# Side-chain variation in a nanobody against FDXACB1

The target is human ferredoxin-fold anticodon-binding domain-containing protein 1 (FDXACB1).

Target sequence: LYPPCYVHDVSFWIDQKKGFDELEFHTVARAVSQDTIISIQFLSRFQHPKTQQVSLCYRLTYQTCDKALTQQQVASMQSQFRKEIQQHLYVIPR

Starting nanobody, numbered sequentially rather than by an antibody scheme: QVQLQESGGGLVQPGGSLRLSCAASGFTFSSYAMYWVRQAPEKGLEWVSTIAKGGSITLYADSVKGRFTVSRDNAKNTLYLQMNSLKPEDAAQYYCARDIYTYTYTGEVKTYTWSYQYRGQGTQVTVSS

This is the structural model for those sequences.
């Protein structure tokens, strides 16, 4: 049997004055998932035409070779990740 | 050339403390998140702790939360792990690691991947009652 693979997207508004640190984003992702995120894809950047706010969208792929992940475990990791980036990277989840 | 050198391991009794150090060279230490990982006999690598490049973000595995503290001194190119209240299950070879961060394109989509490819020789922590 092949290990299951789970894909979740995350979108958020960034604080343009403080900036967005993509390496810290990757750091938080790996720590929260305990290294089960195997890739992160940058999908899009959107600048709102009226407010000038910028949002970013990333796709996270969860998989591990040495234990089975469940949908609920991944959902919990994704939820924690959204909380951690809000707290540490000053982003506002969409 | 990336070099990482762990030290500070040893034998302690349960409840004891150790402080691990990792000396880094061959790269701009302050530009990278750093990791502690460990490996017990016949087990895979287990993530222990992460510290962001500026030190403002620290994260821990649930099994070590409240007992271990990661820190870094970017002026000395050194990563630390303070281990308190050690348990027999903490016995392992401990490695400091630097993330290797690469990306590829599929069309215009940029995919990032990483690994613990850069790590030192490790330092042994043994906890015996």
């Amino acid at each position: 049997l092949y290990p299951p693979c789970y894909v979740h997207d995350v979108s958020f508004w960034i604080d343009q004055k403080k900036g967005f640190d993509e390496l810290e984003f990757h750091t938080v992702a790996r720590a929260v998932s305990q290294d089960t995120i195997i890739s992160i894809q940058f999908l899009s950047r959107f600048q709102h035409p009226k407010t000038q706010q910028v949002s970013l969208c990333y796709r996270l792929t969860y998989q591990t070779c040495d234990k089975a992940l469940t949908q609920q475990q991944v959902a919990s990791m994704q939820s924690q990740f959204r909380k951690e980036i809000q707290q540490h990277l000053y982003v506002i989840p969409r | 050339q990336v070099q990482l050198q762990e030290s500070g391991g040893g034998l302690v009794q349960p409840g004891g403390s150790l402080r691990l150090s990792c000396a880094a060279s061959g790269f701009t230490f302050s530009s990278y998140a750093m990791y502690w990982v460990r490996q017990a006999p016949e087990k895979g690598l287990e993530w222990v702790s992460t510290i962001a490049k500026g030190g403002s973000i620290t994260l821990y595995a649930d099994s070590v939360k409240g007992r271990f503290t990661v820190s870094r001194d970017n002026a000395k190119n050194t990563l630390y792990l303070q281990m308190n209240s050690l348990k027999p299950e903490d016995a392992a070879q401990y490695y400091c690691a630097r993330d290797i961060y690469t990306y590829t394109y599929t069309g215009e989509v940029k995919t990032y991947t990483w690994s613990y490819q850069y790590r030192g020789q490790g330092t042994q922590v043994t906890v015996s009652s």

All structures and effects reported here come from computational prediction of the interface, not from measurement.

## CDR2 position 52 and CDR3 position 111

The A52Y mutant is flagged for a predicted loss of affinity relative to the starting design. Binder Ala52, in CDR2, only grazes Glu24 on a target helix, and with tyrosine in its place the complex cannot be modelled with confidence. The ring may be too large for this site.

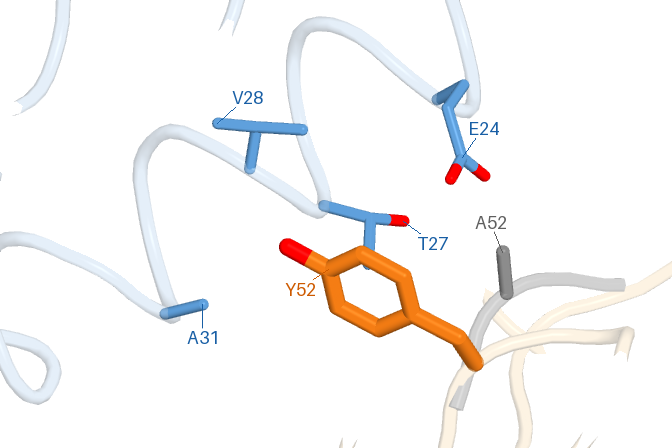
Close-up of A52Y, with the old side chain in gray, the new one in orange and target Glu24, Thr27, Val28 and Ala31 in blue. The close-ups each come from a single predicted structure, whose polar contacts are dashed; the text follows the consensus of the predictions, so the two can differ.

Compared with the start, which is still the running best, T111N produces slightly looser predicted binding. Thr111 in CDR3 lies against Gln41 of a target strand and hydrogen-bonds to it. The placement of the asparagine is uncertain, although giving up a β-branched residue may disfavor the extended backbone that suits a strand edge.

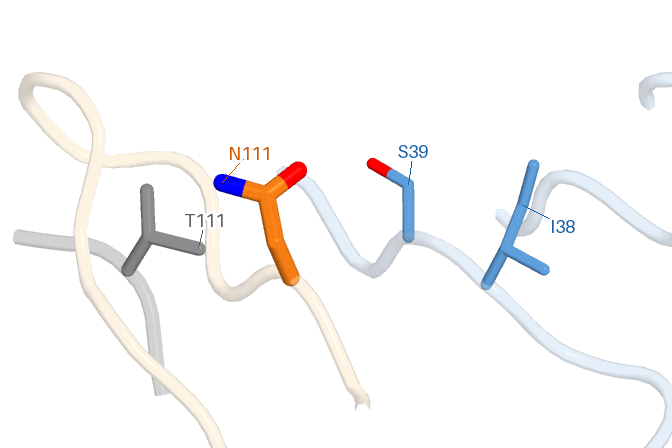
T111N near target Ile38 and Ser39, with the earlier binder superimposed on the mutant's pose.

What A52Q does to predicted binding is reduce it. As with tyrosine, no reliable arrangement replaces the marginal contact between alanine and target Glu24, which suggests that even a flexible side chain can be too long here.

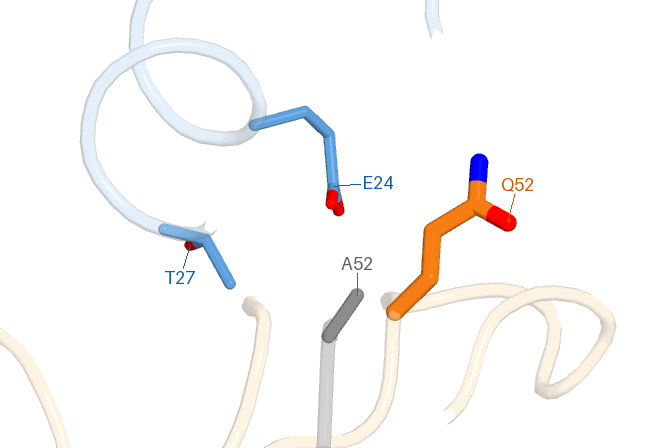
A52Q beside target Glu24 and Thr27.

Introduced at the same position, A52N is a predicted improvement and becomes the running best. Asn52 rests against target Glu24 and hydrogen-bonds to it. Binder Lys53 gives up its backbone hydrogen bond to that residue, while framework Trp47 gains contact with target Asp35. Asparagine, one methylene shorter than glutamine, plausibly brings an amide to the carboxylate without crowding the helix.

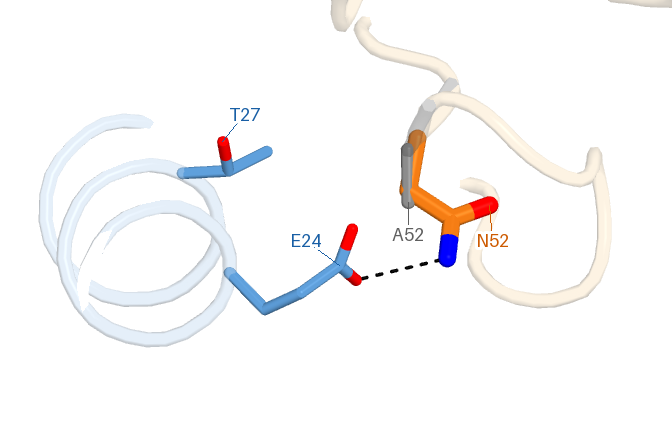
A52N beside target Glu24 and Thr27.

## CDR3 along the target strand

Y112M carries a predicted loss of affinity. Binder Tyr112 lies against Glu22 and His26 of the target helix and hydrogen-bonds to Glu22, while its backbone pairs with target Ile40. The mutant yields no dependable pose, but methionine lacks the hydroxyl and may leave Glu22 without a partner.

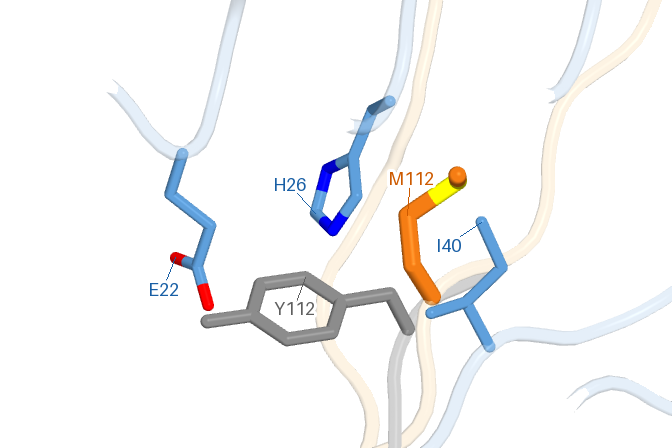
Y112M with target Glu22, His26 and Ile40.

Y112G and Y116R together produce far looser predicted binding than the running best. They remove both the Tyr112 side chain and the binder tyrosine that contacts and hydrogen-bonds to target Asp35, and neither replacement can be placed reliably. Glycine may loosen the paired backbone, and arginine may be repelled by target Arg30, but their effects cannot be separated.

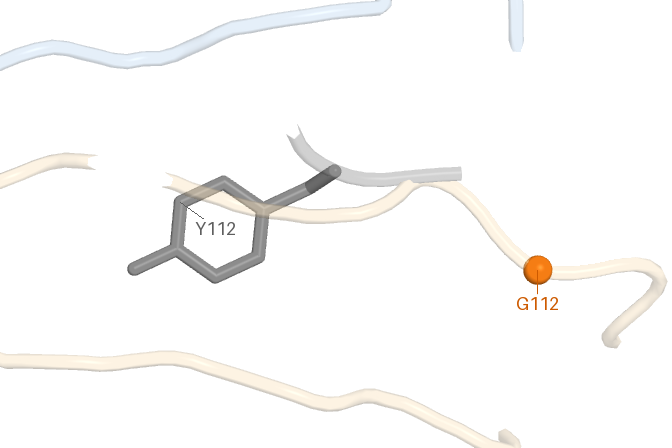
Y112G, with the earlier binder superimposed on the mutant's pose.

What K110R and Y112A jointly do to predicted binding is improve it greatly, and both are carried forward. The binder keeps its backbone hydrogen bonds to target Phe42 and Ile40. Ala112 loses the tyrosine's helix contacts, but Arg110 forms a salt bridge with target Glu22 and leans on Phe42. Binder Lys53 and Thr113 also gain contact with target Glu24 and Ser39, respectively. Arginine may take over the pairing with Glu22, which would explain why the tyrosine is dispensable here but not in the preceding mutants. Neither mutation is tested alone.

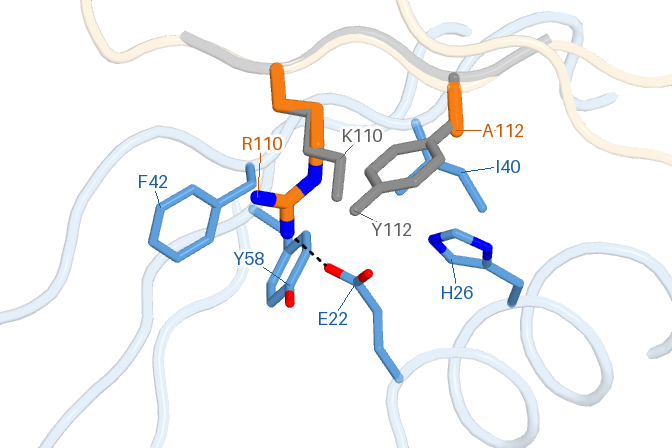
K110R and Y112A among target Glu22, His26, Ile40, Phe42 and Tyr58.

## The helical face and the end of the strand

Introduced together, A33T and L59N are a large setback for predicted binding. In the running best, CDR1 Ala33 sits against target Thr27, and CDR2 Leu59 covers target Ala31 and Val32. The mutant's geometry is unresolved, so crowding at position 33 and an amide on a nonpolar patch at position 59 both remain possible causes.

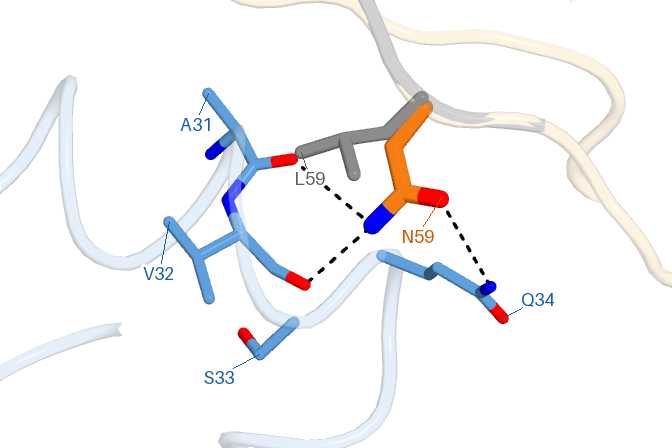
L59N near target Ala31, Val32, Ser33 and Gln34, with the earlier binder superimposed on the mutant's pose.

For V109M, the prediction points to a loss of affinity. Binder Val109 spans target Gln41 and Leu43, whereas methionine retains only Leu43. Other contacts shift both ways: binder Leu59 reaches target Val28, for example, but binder Ala33, Lys53 and Tyr60 lose interactions. The compact, branched valine seems the better fit against the strand.

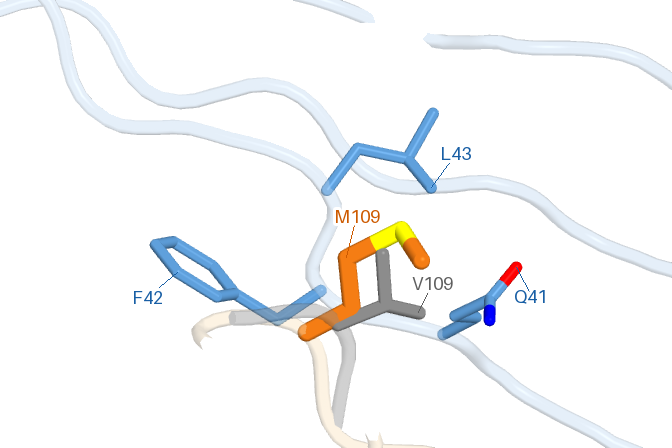
V109M beside target Gln41, Phe42 and Leu43.

K53H with L59W produces predicted binding about equivalent to the running best, which stays unchanged. Binder Trp59 covers target Thr27, Val28 and Ala31 and hydrogen-bonds to Glu84. Binder His53 hydrogen-bonds to target Glu24, but the lysine's salt bridge to Asp21 disappears, as do the contacts of binder Asn52 with Glu24 and binder Ile57 with Val28. These gains and losses may cancel.

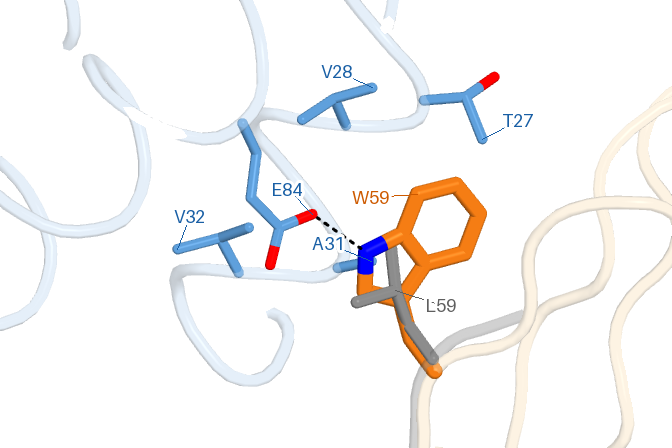
L59W with target Thr27, Val28, Ala31, Val32 and Glu84.

The effect of L59Y with E108S is to improve predicted binding, and this mutant becomes the running best. Binder Tyr59 keeps the leucine's contacts with target Ala31 and Val32, extends to Val28 and Glu84, and hydrogen-bonds to the latter, although binder Lys53 and Ile57 lose some packing. Binder residue 108 only skims the target, whether glutamate or serine. A ring with a polar tip suits a nonpolar patch bordered by a carboxylate, but the gain can be assigned only to the pair.

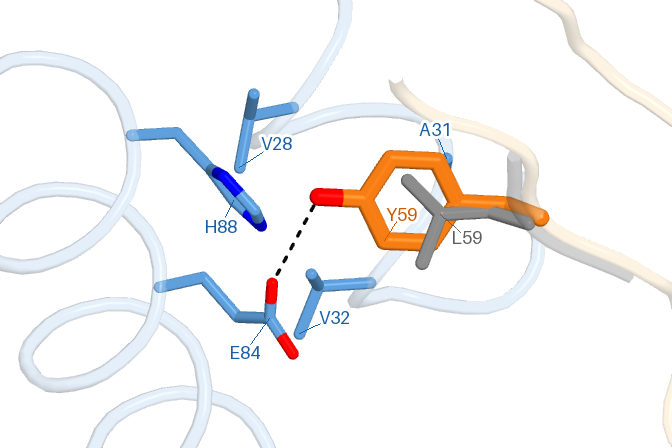
L59Y with target Val28, Ala31, Val32, Glu84 and His88.

## The strand edge and CDR2 position 59

Introduced into this binder, T111R is a roughly neutral change for predicted binding and is not retained. Arginine lies along target Ser39 and Gln41 but lacks the threonine's hydrogen bond, and binder Tyr101, Tyr103 and Val109 lose some packing. Its longer reach may offset those losses.

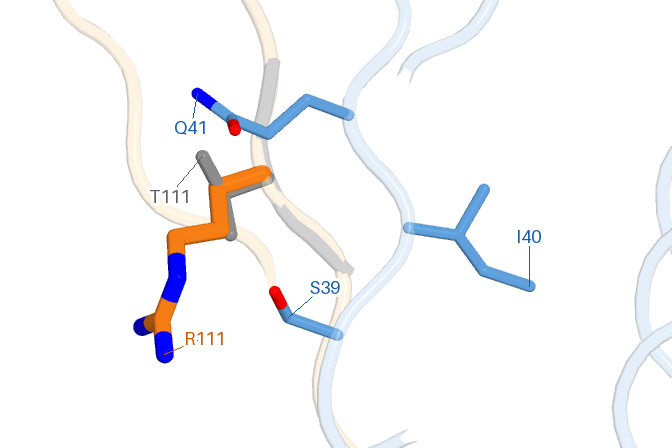
T111R beside target Ser39, Ile40 and Gln41.

Y59F with R110W is flagged for a slight loss of predicted affinity. Binder Phe59 still covers target Val28, Ala31 and Val32 but, lacking the hydroxyl, no longer engages Glu84. Binder Trp110 keeps the backbone bond to target Phe42 while losing the packing there and the Glu22 salt bridge. Either missing polar interaction could contribute.

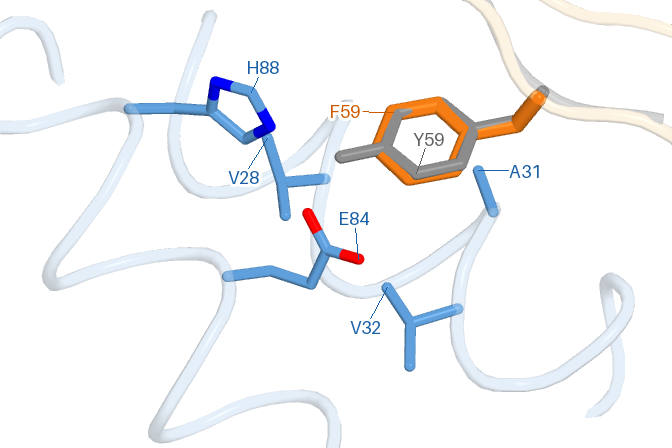
Y59F with target Val28, Ala31, Val32, Glu84 and His88.

Y59L with R110W produces looser predicted binding than the running best. Binder Trp110 again keeps only its backbone bond, and Leu59 reaches just Ala31 and Val32 of the target. Because this mutant differs from the previous one only at position 59, its clearer loss suggests that an aromatic ring covers the patch better than leucine.

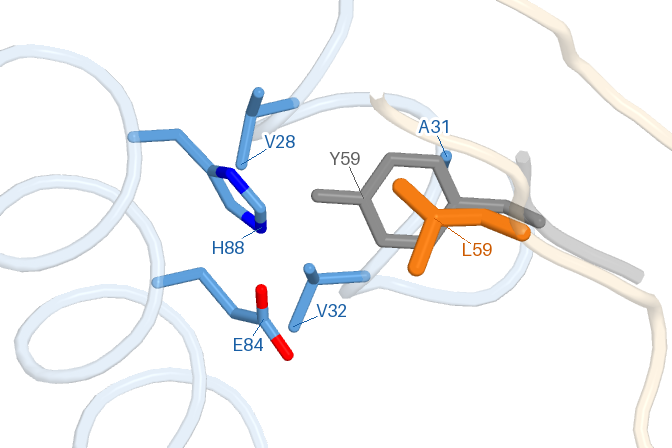
Y59L with target Val28, Ala31, Val32, Glu84 and His88.

## The interface as a whole

The best design in the series combines A52N, L59Y, E108S, K110R and Y112A, and it is predicted to bind far better than the start.

Final sequence: QVQLQESGGGLVQPGGSLRLSCAASGFTFSSYAMYWVRQAPEKGLEWVSTINKGGSITYYADSVKGRFTVSRDNAKNTLYLQMNSLKPEDAAQYYCARDIYTYTYTGSVRTATWSYQYRGQGTQVTVSS

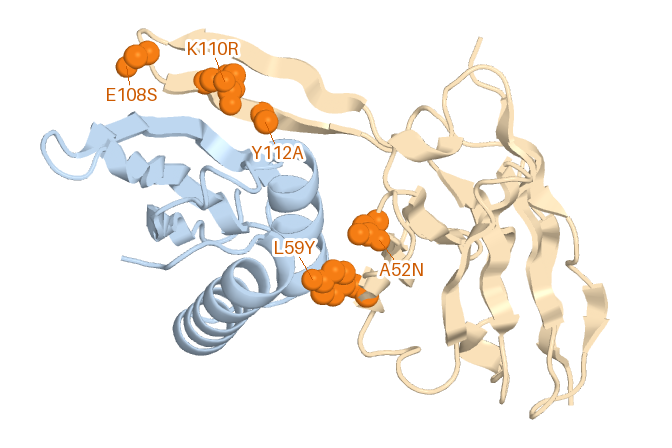
The final complex, with the target in pale blue, the binder in pale orange and the side chains that differ from the start as orange spheres.

The predictions favor a binder that pairs its CDR3 backbone with target Ile40 and Phe42 and supplies partners for the target's acidic residues: Arg110 for Glu22, Asn52 for Glu24, Lys53 for Asp21, Tyr116 for Asp35 and Tyr59 for Glu84. The Tyr59 ring also covers the nonpolar helical patch, while a compact valine suits binder position 109, and either threonine or arginine serves at 111. Binder Tyr35, Asp99, Tyr101 and Trp114 surround target Arg30, although no mutant tests their contribution.

The predictions disfavor long or bulky residues at binder position 52, methionine at 109 and, mildly, asparagine at 111. Threonine at 33, asparagine at 59, tryptophan at 110 and arginine at 116 are suspect, though seen only in double mutants. Replacing Tyr112 is favored only in the combination of Ala112 with Arg110, in which target Glu22 keeps a partner.